The site on this putative pterin-4-alpha-carbinolamine dehydratase is a largely helical surface rich in charged and polar side chains. Such groups are comfortable in water, so an antibody Fv that covers them has to repay the cost of stripping that water away.

Target: MSDKLSDTARKTTLEPLLENGWSMVEGRDAIHKEFKFGDFTEAFGFMTRAAIWAEKWNHHPEWFNVYNKVQITLTTHDVDGLSSLDVKLARKFDGLVG

Starting Fv: VH: QVQLQESGPGLVKPSETLSLTCTVSGFSSGRLLYHWVRQAPGKGLEWLGVIYHDGKTFYNTPFTSRLTISVDTSKNQFSLKLSSVTAADTAVYYCARVQPGKGIHWGQGTLVTVSS VL: EIVLTQSPDFQSVTPKEKVTITCRASQSIDGYLHWYQQKPDQSPKLLIKHASRLESGIPSRFSGSGSGTDFTLTINSLEAEDAATYYCQQNREYPYTFGQGTKLEIK

Folding the sequences together gives this model.
Amino acid sequence: MSDKLSDTARKTTLEPLLENGWSMVEGRDAIHKEFKFGDFTEAFGFMTRAAIWAEKWNHHPEWFNVYNKVQITLTTHDVDGLSSLDVKLARKFDGLVG
Amino acid sequence: QVQLQESGPGLVKPSETLSLTCTVSGFSSGRLLYHWVRQAPGKGLEWLGVIYHDGKTFYNTPFTSRLTISVDTSKNQFSLKLSSVTAADTAVYYCARVQPGKGIHWGQGTLVTVSS
Amino acid sequence: EIVLTQSPDFQSVTPKEKVTITCRASQSIDGYLHWYQQKPDQSPKLLIKHASRLESGIPSRFSGSGSGTDFTLTINSLEAEDAATYYCQQNREYPYTFGQGTKLEIK
């Protein structure tokens, strides 16, 4: 179980993640990013790889896919907001694009 | 086209405060981050800190007691003040602006020499 | 603080040869590693974002690879204009840090 992000972690780890293309969801303590791919097969391949890590860490995104786009939202219901695991998973997902 | 220009005194006496302004031209909107980076002669790049357009800051650890970065969004300017300077603060100072998810723009750099 | 260590510090190379520069992070930075080129008396120029994404306008002879702690910048066929100092930079977390630089010169 991850802890809610401390004020220090928000400054040092969350803010750089926002600089790298994630954004805060209005009205929620959650982060969101749209990933765009060349076609559906690339988008679905990304989702498959992302699902493996989500299951490995027992932390699952809210996500939506249309054709070559995957919209991902991360938050942790147990702490009613962002946890270190949201940041960790967001970083993993950014790395899977690459 | 977004352009950044550093300005300020090129010579600062030891123990005084180094003060620089970066002026940003060109249209932009949304969340913006403003960075200062410096480079001592013959040395590598050193990140000094960042300010957000809303005034939040983060300073690199060695500078937390001496560095102040501020922003004036109405003038499209952000500034750097470094207090109690020594010869070790002689460097080319670069400003840079980041628009998250988009890109980075660098200023041309300005040499500041700390000498009596 | 995340320390980035580049290798080599300096390399003298012949045009048309392949050049490889490495960057090692003191802890995982996932893929948040960026490469800059800096020519004398110029500001840094972004070449590669996120370890492997070539920036618009950068020649295809430049490429990057790696994740975690070990990263590589490759210039597949060196041109004379590629003589410069190259820096890796991480933005996984504050404070942001740069490698010490790798200077490339033409033989």
């Amino acid at each position: 179980m991850s802890d809610k992000l401390s004020d220090t972690a928000r400054k040092t780890t969350l803010e750089p993640l926002l600089e790298n293309g994630w954004s805060m969801v209005e009205g929620r303590d959650a982060i969101h990013k749209e990933f765009k791919f060349g076609d559906f097969t690339e988008a679905f391949g990304f989702m498959t790889r992302a699902a493996i890590w989500a299951e490995k860490w027992n932390h699952h995104p809210e996500w939506f896919n249309v054709y070559n786009k995957v919209q991902i939202t991360l938050t942790t219901h147990d702490v009613d907001g962002l946890s270190s695991l949201d940041v960790k998973l967001a970083r993993k997902f950014d790395g899977l694009v690459g | 086209q977004v352009q950044l220009q550093e300005s300020g005194p090129g010579l600062v006496k030891p123990s005084e405060t180094l003060s620089l302004t970066c002026t940003v031209s060109g249209f932009s909107s949304g969340r913006l981050l403003y960075h200062w980076v410096r480079q001592a002669p013959g040395k590598g790049l050193e990140w000094l800190g960042v300010i957000y357009h809303d005034g939040k800051t983060f300073y690199n650890t060695p500078f937390t007691s001496r560095l102040t970065i501020s922003v004036d969004t109405s003038k499209n300017q952000f500034s750097l003040k470094l207090s109690s300077v020594t010869a070790a603060d002689t460097a080319v100072y670069y400003c840079a602006r980041v628009q998250p998810g988009k890109g980075i723009h660098w200023g041309q750099g300005t040499l500041v020499t700390v000498s009596s | 603080e995340i320390v980035l260590t580049q290798s080599p510090d300096f390399q003298s190379v012949t045009p048309k040869e392949k050049v490889t520069i490495t960057c090692r992070a003191s802890q995982s930075i996932d893929g948040y590693l960026h490469w800059y080129q800096q020519k004398p008396d110029q500001s840094p120029k972004l070449l590669i974002k996120h370890a492997s994404r070539l920036e618009s306008g950068i020649p295809s002879r430049f490429s990057g690879s790696g994740s975690g702690t070990d990263f590589t910048l490759t210039i597949n066929s060196l041109e004379a204009e590629d003589a410069a100092t190259y820096y890796c930079q991480q933005n996984r977390e504050y404070p942001y840090t740069f490698g010490q630089g790798t200077k490339l010169e033409i033989k």

Every structure and outcome here is computed, and none has been checked by experiment. H: and L: mark the binder's heavy and light chains, and unprefixed residues belong to the target. Numbering runs sequentially along each chain, not by an antibody scheme.

At the start, the heavy chain mainly faces E15 and E19, while the light chain reaches from T12 and N20 across to R91 and D94. Each trial is compared with the working design, the best variant so far.

Trial 1 makes L:N91S in CDR-L3, where asparagine hydrogen-bonds to N20 through both backbone and side chain. Predicted affinity is essentially unchanged, and asparagine stays. Serine makes both kinds of bond, and L:Y94 gains one to E19, so either small polar residue seems adequate.

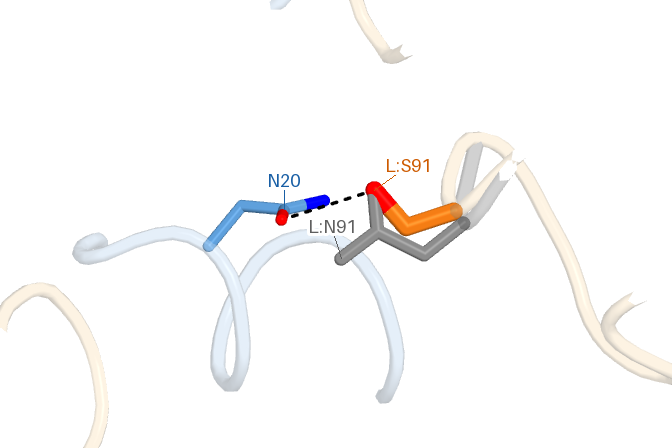
L:N91S beside N20, with the old side chain gray, the new one orange and target residues blue. Dashes in these pictures mark polar contacts in a single prediction; the text follows the consensus of the predictions, so the two can differ.

Trial 2, H:Y52R, replaces a CDR-H2 tyrosine that lies against E15 and hydrogen-bonds to it. The change is predicted to improve binding and is carried forward. Arginine forms a salt bridge with E15, and its positive charge probably suits the carboxylate better than a neutral hydroxyl does.

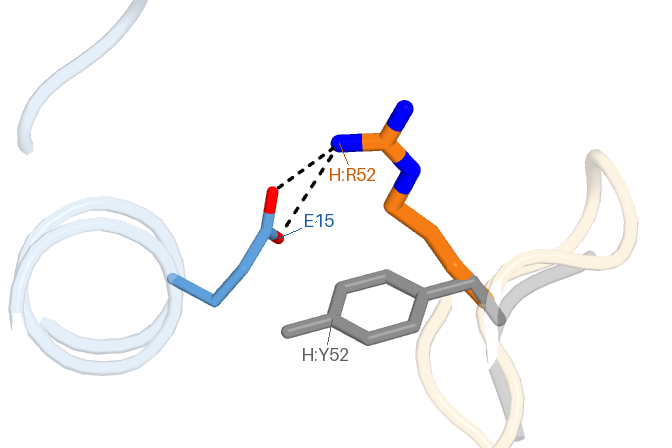
H:Y52R beside E15.

Trial 3 tests L:Y96W in CDR-L3, where tyrosine rests on P16 and E19 and hydrogen-bonds to the latter. The variant scores level with the working design and is not adopted. Tryptophan only grazes E19, but new contacts may compensate: H:L33 meets E15, L:S52 bonds to the G98 backbone, and L:Y94 bonds to E19.

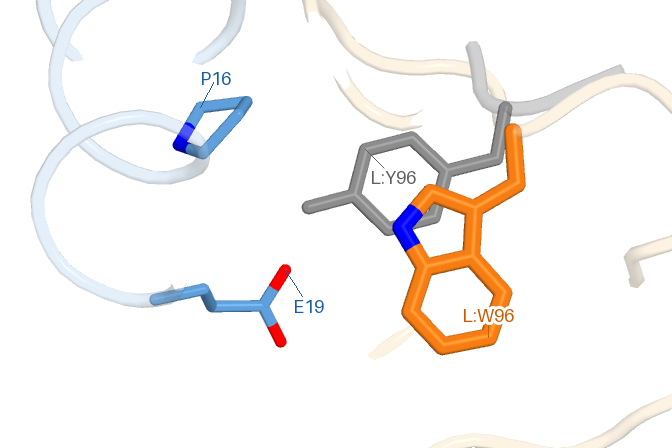
L:Y96W with P16 and E19.

Trial 4, L:Y32N, alters a CDR-L1 tyrosine that lies across N20, R91 and D94 and hydrogen-bonds to D94. Predicted affinity decreases sharply, so tyrosine remains. The variant cannot be placed reliably on the target, perhaps because asparagine is too small to span the helices that the ring connects.

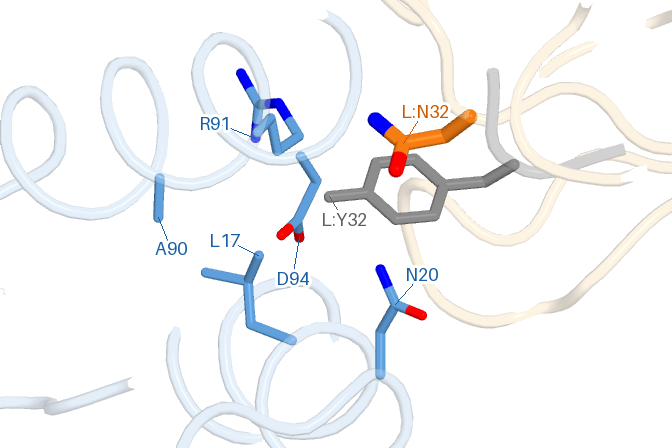
L:Y32N with N20, R91 and D94.

Trial 5 reverses a charge with L:R92E. This CDR-L3 arginine contacts R91 and bonds to it through the binder's backbone, bringing like charges close together. The change is computed to be neutral and is set aside. Glutamate preserves the bond and the packing and adds a salt bridge to R91, while H:R31 bonds to the L18 backbone. The charge pair may gain little more than it costs in lost hydration.

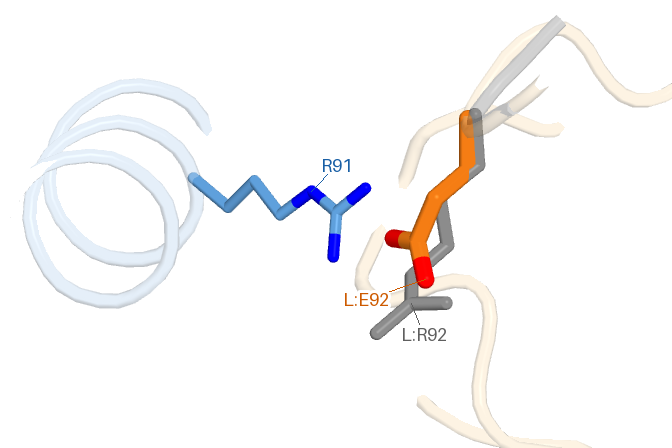
L:R92E beside R91.

Trial 6, L:G31I, replaces a CDR-L1 glycine that has no consistent contact with the target. The variant is expected to be a stronger binder and becomes the working design. Isoleucine settles against D94 and G95, and L:H50 gains a hydrogen bond to N20. Since G95 has no side chain, it probably leaves helix surface open for a nonpolar group to cover.

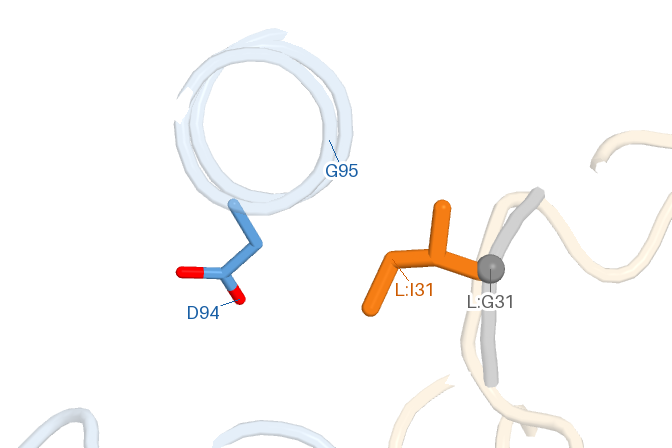
L:G31I with D94 and G95.

Trial 7, L:Y96F, removes the hydroxyl from the tyrosine that contacts P16 and bonds to E19. This is predicted to impair binding and is dropped. Phenylalanine retains only the packing against E19. Elsewhere, H:R31 leaves L18, H:F58 leaves T12 and L:R92 loses its backbone bond to R91, although H:P100 reaches G21 and L:Y94 engages E19. Tryptophan also lacks the E19 bond yet is tolerated in the earlier background, so these wider losses may matter more than the hydroxyl alone.

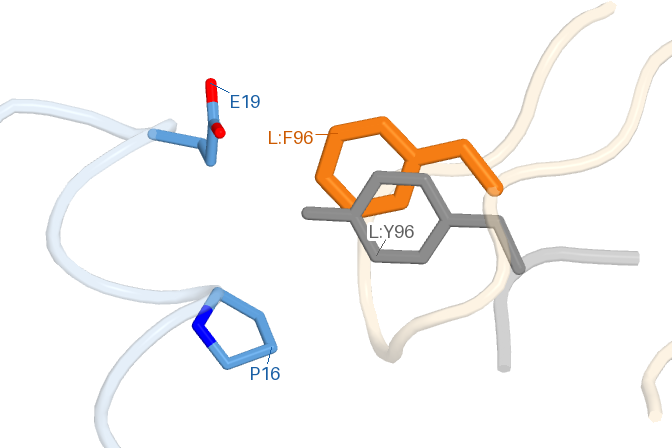
L:Y96F with P16 and E19.

Trial 8, H:R52Y, restores tyrosine where arginine pairs with E15. It scores below the working design, which keeps arginine. Tyrosine again touches E15 and hydrogen-bonds to it, supporting the inference that a salt bridge is worth more here.

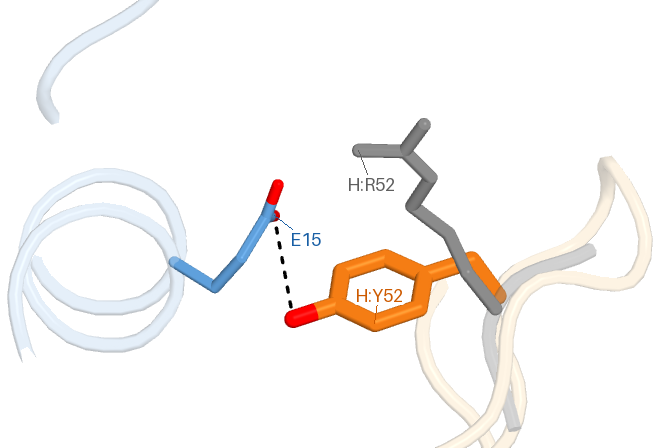
H:R52Y beside E15.

Trial 9 makes L:R92Y at the arginine lying against R91. Predicted affinity holds steady, and the working design stands. Tyrosine keeps the backbone bond and packing and adds a side-chain hydrogen bond to R91. Positive, negative and neutral residues fare alike, suggesting that their shared contacts count for more than charge.

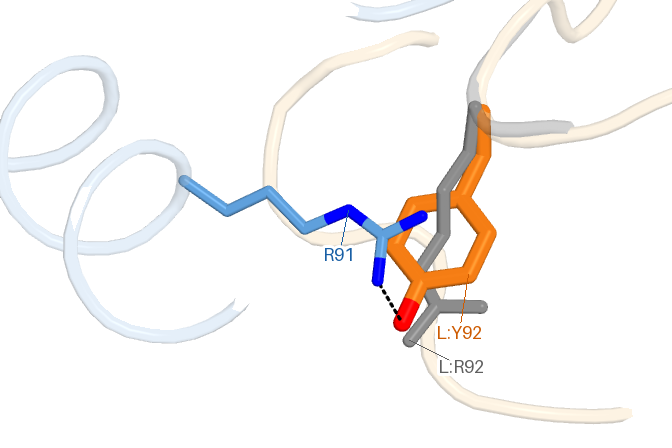
L:R92Y beside R91.

Trial 10, L:Y32W, enlarges the ring that sits among N20, R91 and D94. The change is computed to be strongly unfavorable and is discarded. No dependable binding arrangement emerges. Aromatic character alone appears insufficient, as tryptophan may be too bulky and lacks the hydroxyl for D94.

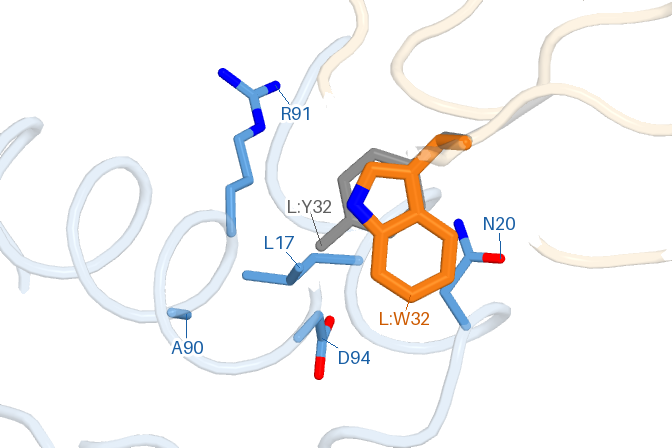
L:Y32W with N20, R91 and D94, the variant superimposed on the working design's pose.

Trial 11 tests L:Y94F in CDR-L3. The tyrosine lies along K11, T12, E15 and P16 and shares a backbone-to-backbone hydrogen bond with T12. The two designs score about equally, and tyrosine is retained. Phenylalanine reproduces all these contacts, and L:H50 adds packing against N20, so the ring and backbone probably do the work.

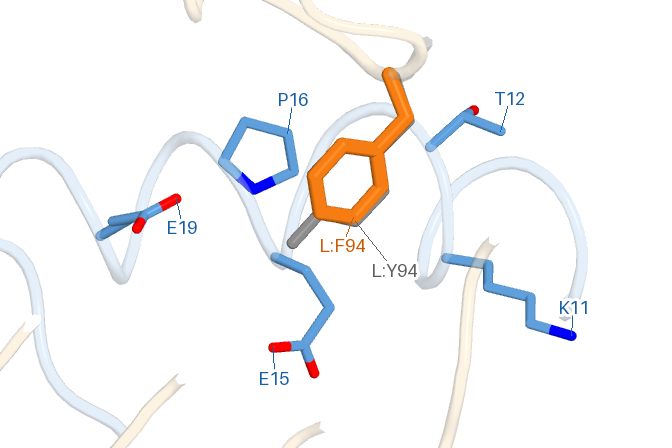
L:Y94F with K11, T12, E15, P16 and E19.

Trial 12, L:E93V, changes a CDR-L3 glutamate that only brushes T12, T13 and P16. Predicted affinity decreases, and the change is left out. Valine touches the same residues and R91 just as lightly, while L:H50 packs against N20. These contacts do not explain the loss.

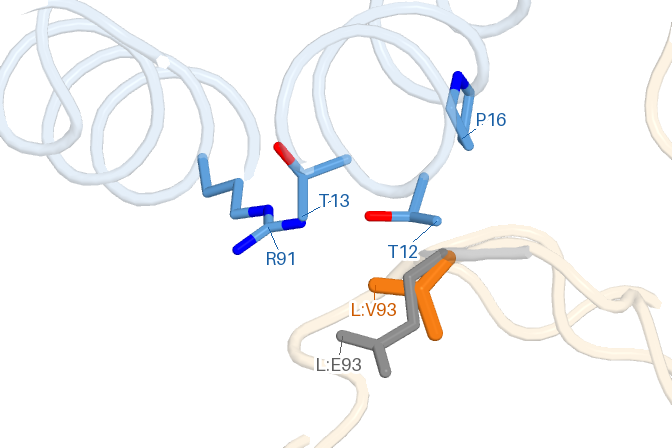
L:E93V with T12, T13, P16 and R91.

Trial 13, L:Y32E, puts an acid in place of the tyrosine spanning N20, R91 and D94. The variant is expected to be a much weaker binder and is not kept. Glutamate contacts only R91, forming a salt bridge, and the interface rearranges. L:I31 leaves D94, L:H50 loses its bond to N20, and the L:N91 backbone switches from N20 to R91. H:K56 gains packing against E15 and H:G101 a backbone bond to E19, but these apparently cannot replace the ring's broad contact.

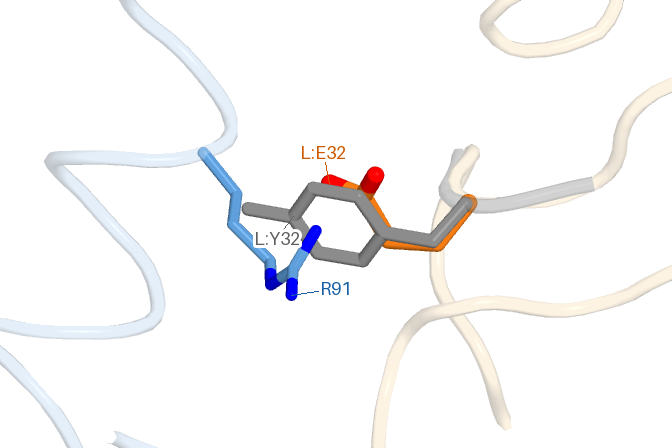
L:Y32E beside R91, the working design superimposed on the variant's pose.

Trial 14, L:R92D, introduces a short acid where arginine rests against R91 and bonds to it through the backbone. The change is computed to be unfavorable, so arginine stays. Both the new aspartate and L:D30 form salt bridges with R91, but the original bond and packing disappear, and L:Y94 loses K11. Unlike glutamate, aspartate may be too short to pair with R91 without shifting the loop.

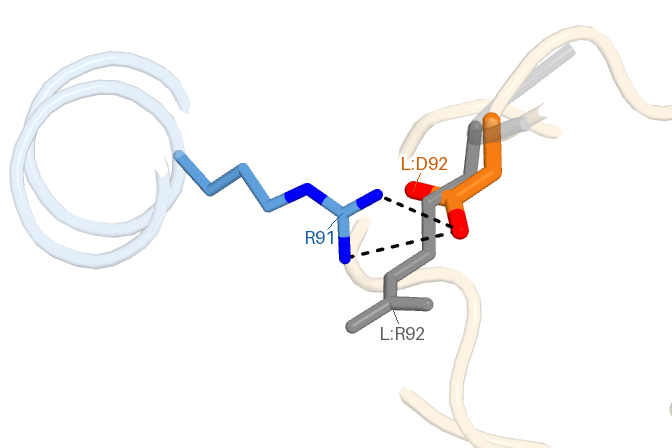
L:R92D beside R91.

Trial 15, L:Y32Q, swaps the ring against N20, R91 and D94 for a flexible amide. The variant scores far below the working design and is dropped. Its position on the target is uncertain. Glutamine can hydrogen-bond, but presumably cannot supply tyrosine's shape and reach.

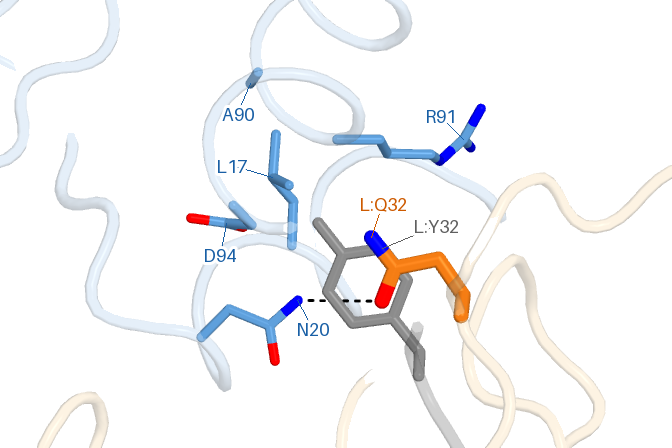
L:Y32Q with N20, R91 and D94.

Trial 16, L:E93A, trims the glutamate at the edge of T12, T13 and P16. This is predicted to impair binding, and glutamate remains. Alanine skims the same residues, but neighboring L:R92 loses its backbone bond to R91. Glutamate may support the loop's shape or charge balance, although valine fares poorly without that loss and the cause remains unclear.

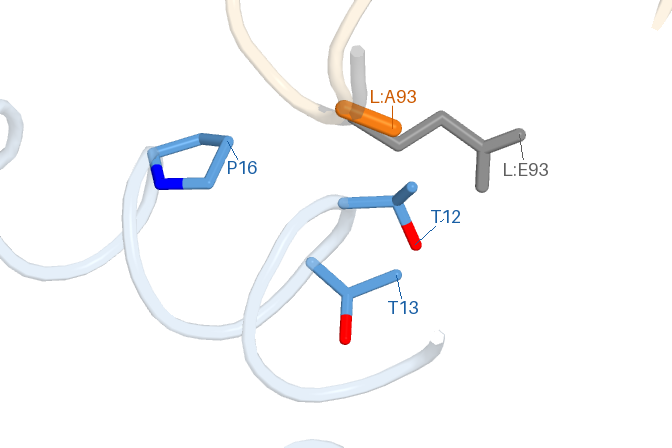
L:E93A with T12, T13 and P16.

Trial 17, H:L33F, enlarges a CDR-H1 leucine that rests against E19. Predicted affinity increases, and the change joins the working design. Phenylalanine keeps the E19 contact and extends to L18, probably burying more nonpolar surface.

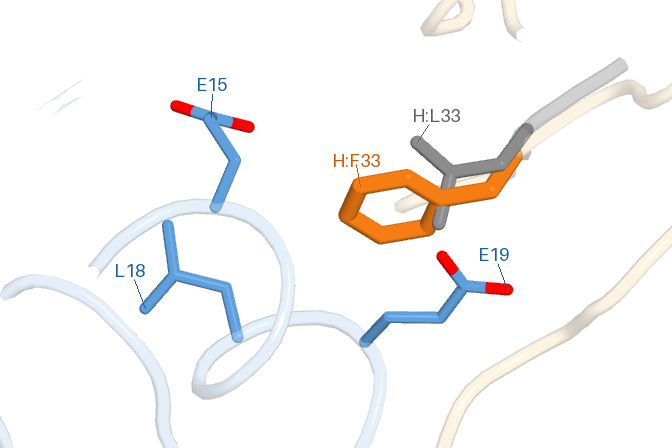
H:L33F with E15, L18 and E19.

The best design overall is H:L33F+H:Y52R+L:G31I. It has a confidently modelled interface and is expected to be a much stronger binder than the start.

Final Fv: VH: QVQLQESGPGLVKPSETLSLTCTVSGFSSGRLFYHWVRQAPGKGLEWLGVIRHDGKTFYNTPFTSRLTISVDTSKNQFSLKLSSVTAADTAVYYCARVQPGKGIHWGQGTLVTVSS VL: EIVLTQSPDFQSVTPKEKVTITCRASQSIDIYLHWYQQKPDQSPKLLIKHASRLESGIPSRFSGSGSGTDFTLTINSLEAEDAATYYCQQNREYPYTFGQGTKLEIK

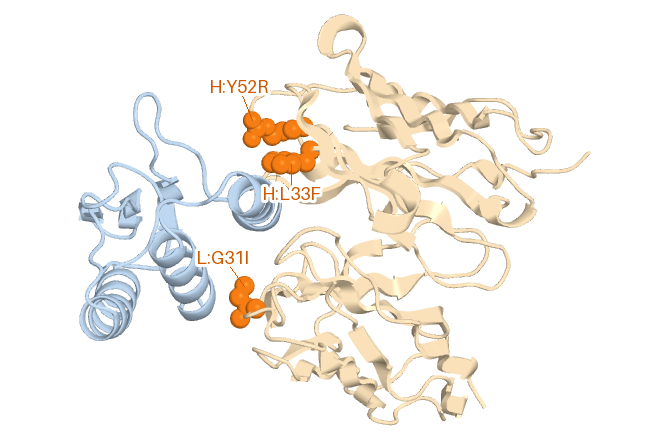
The final complex, with the target pale blue, the binder pale orange and the H:L33F+H:Y52R+L:G31I side chains as orange spheres.

The predictions favor a binder anchored by tyrosine at L:32, spanning N20, R91 and D94. They also favor arginine at H:52 to pair with E15, and nonpolar bulk in the form of phenylalanine at H:33 against L18 and E19 and isoleucine at L:31 over D94 and G95. In CDR-L3, they accept asparagine or serine at L:91, a side chain long enough to lie against R91 at L:92, tyrosine or phenylalanine at L:94, and tyrosine or tryptophan at L:96. They argue against replacing L:Y32, and against aspartate at L:92, small nonpolar residues in place of L:E93, and phenylalanine at L:96. A salt bridge to R91 brings no predicted gain in these variants, so packing and backbone hydrogen bonds should not be traded for one.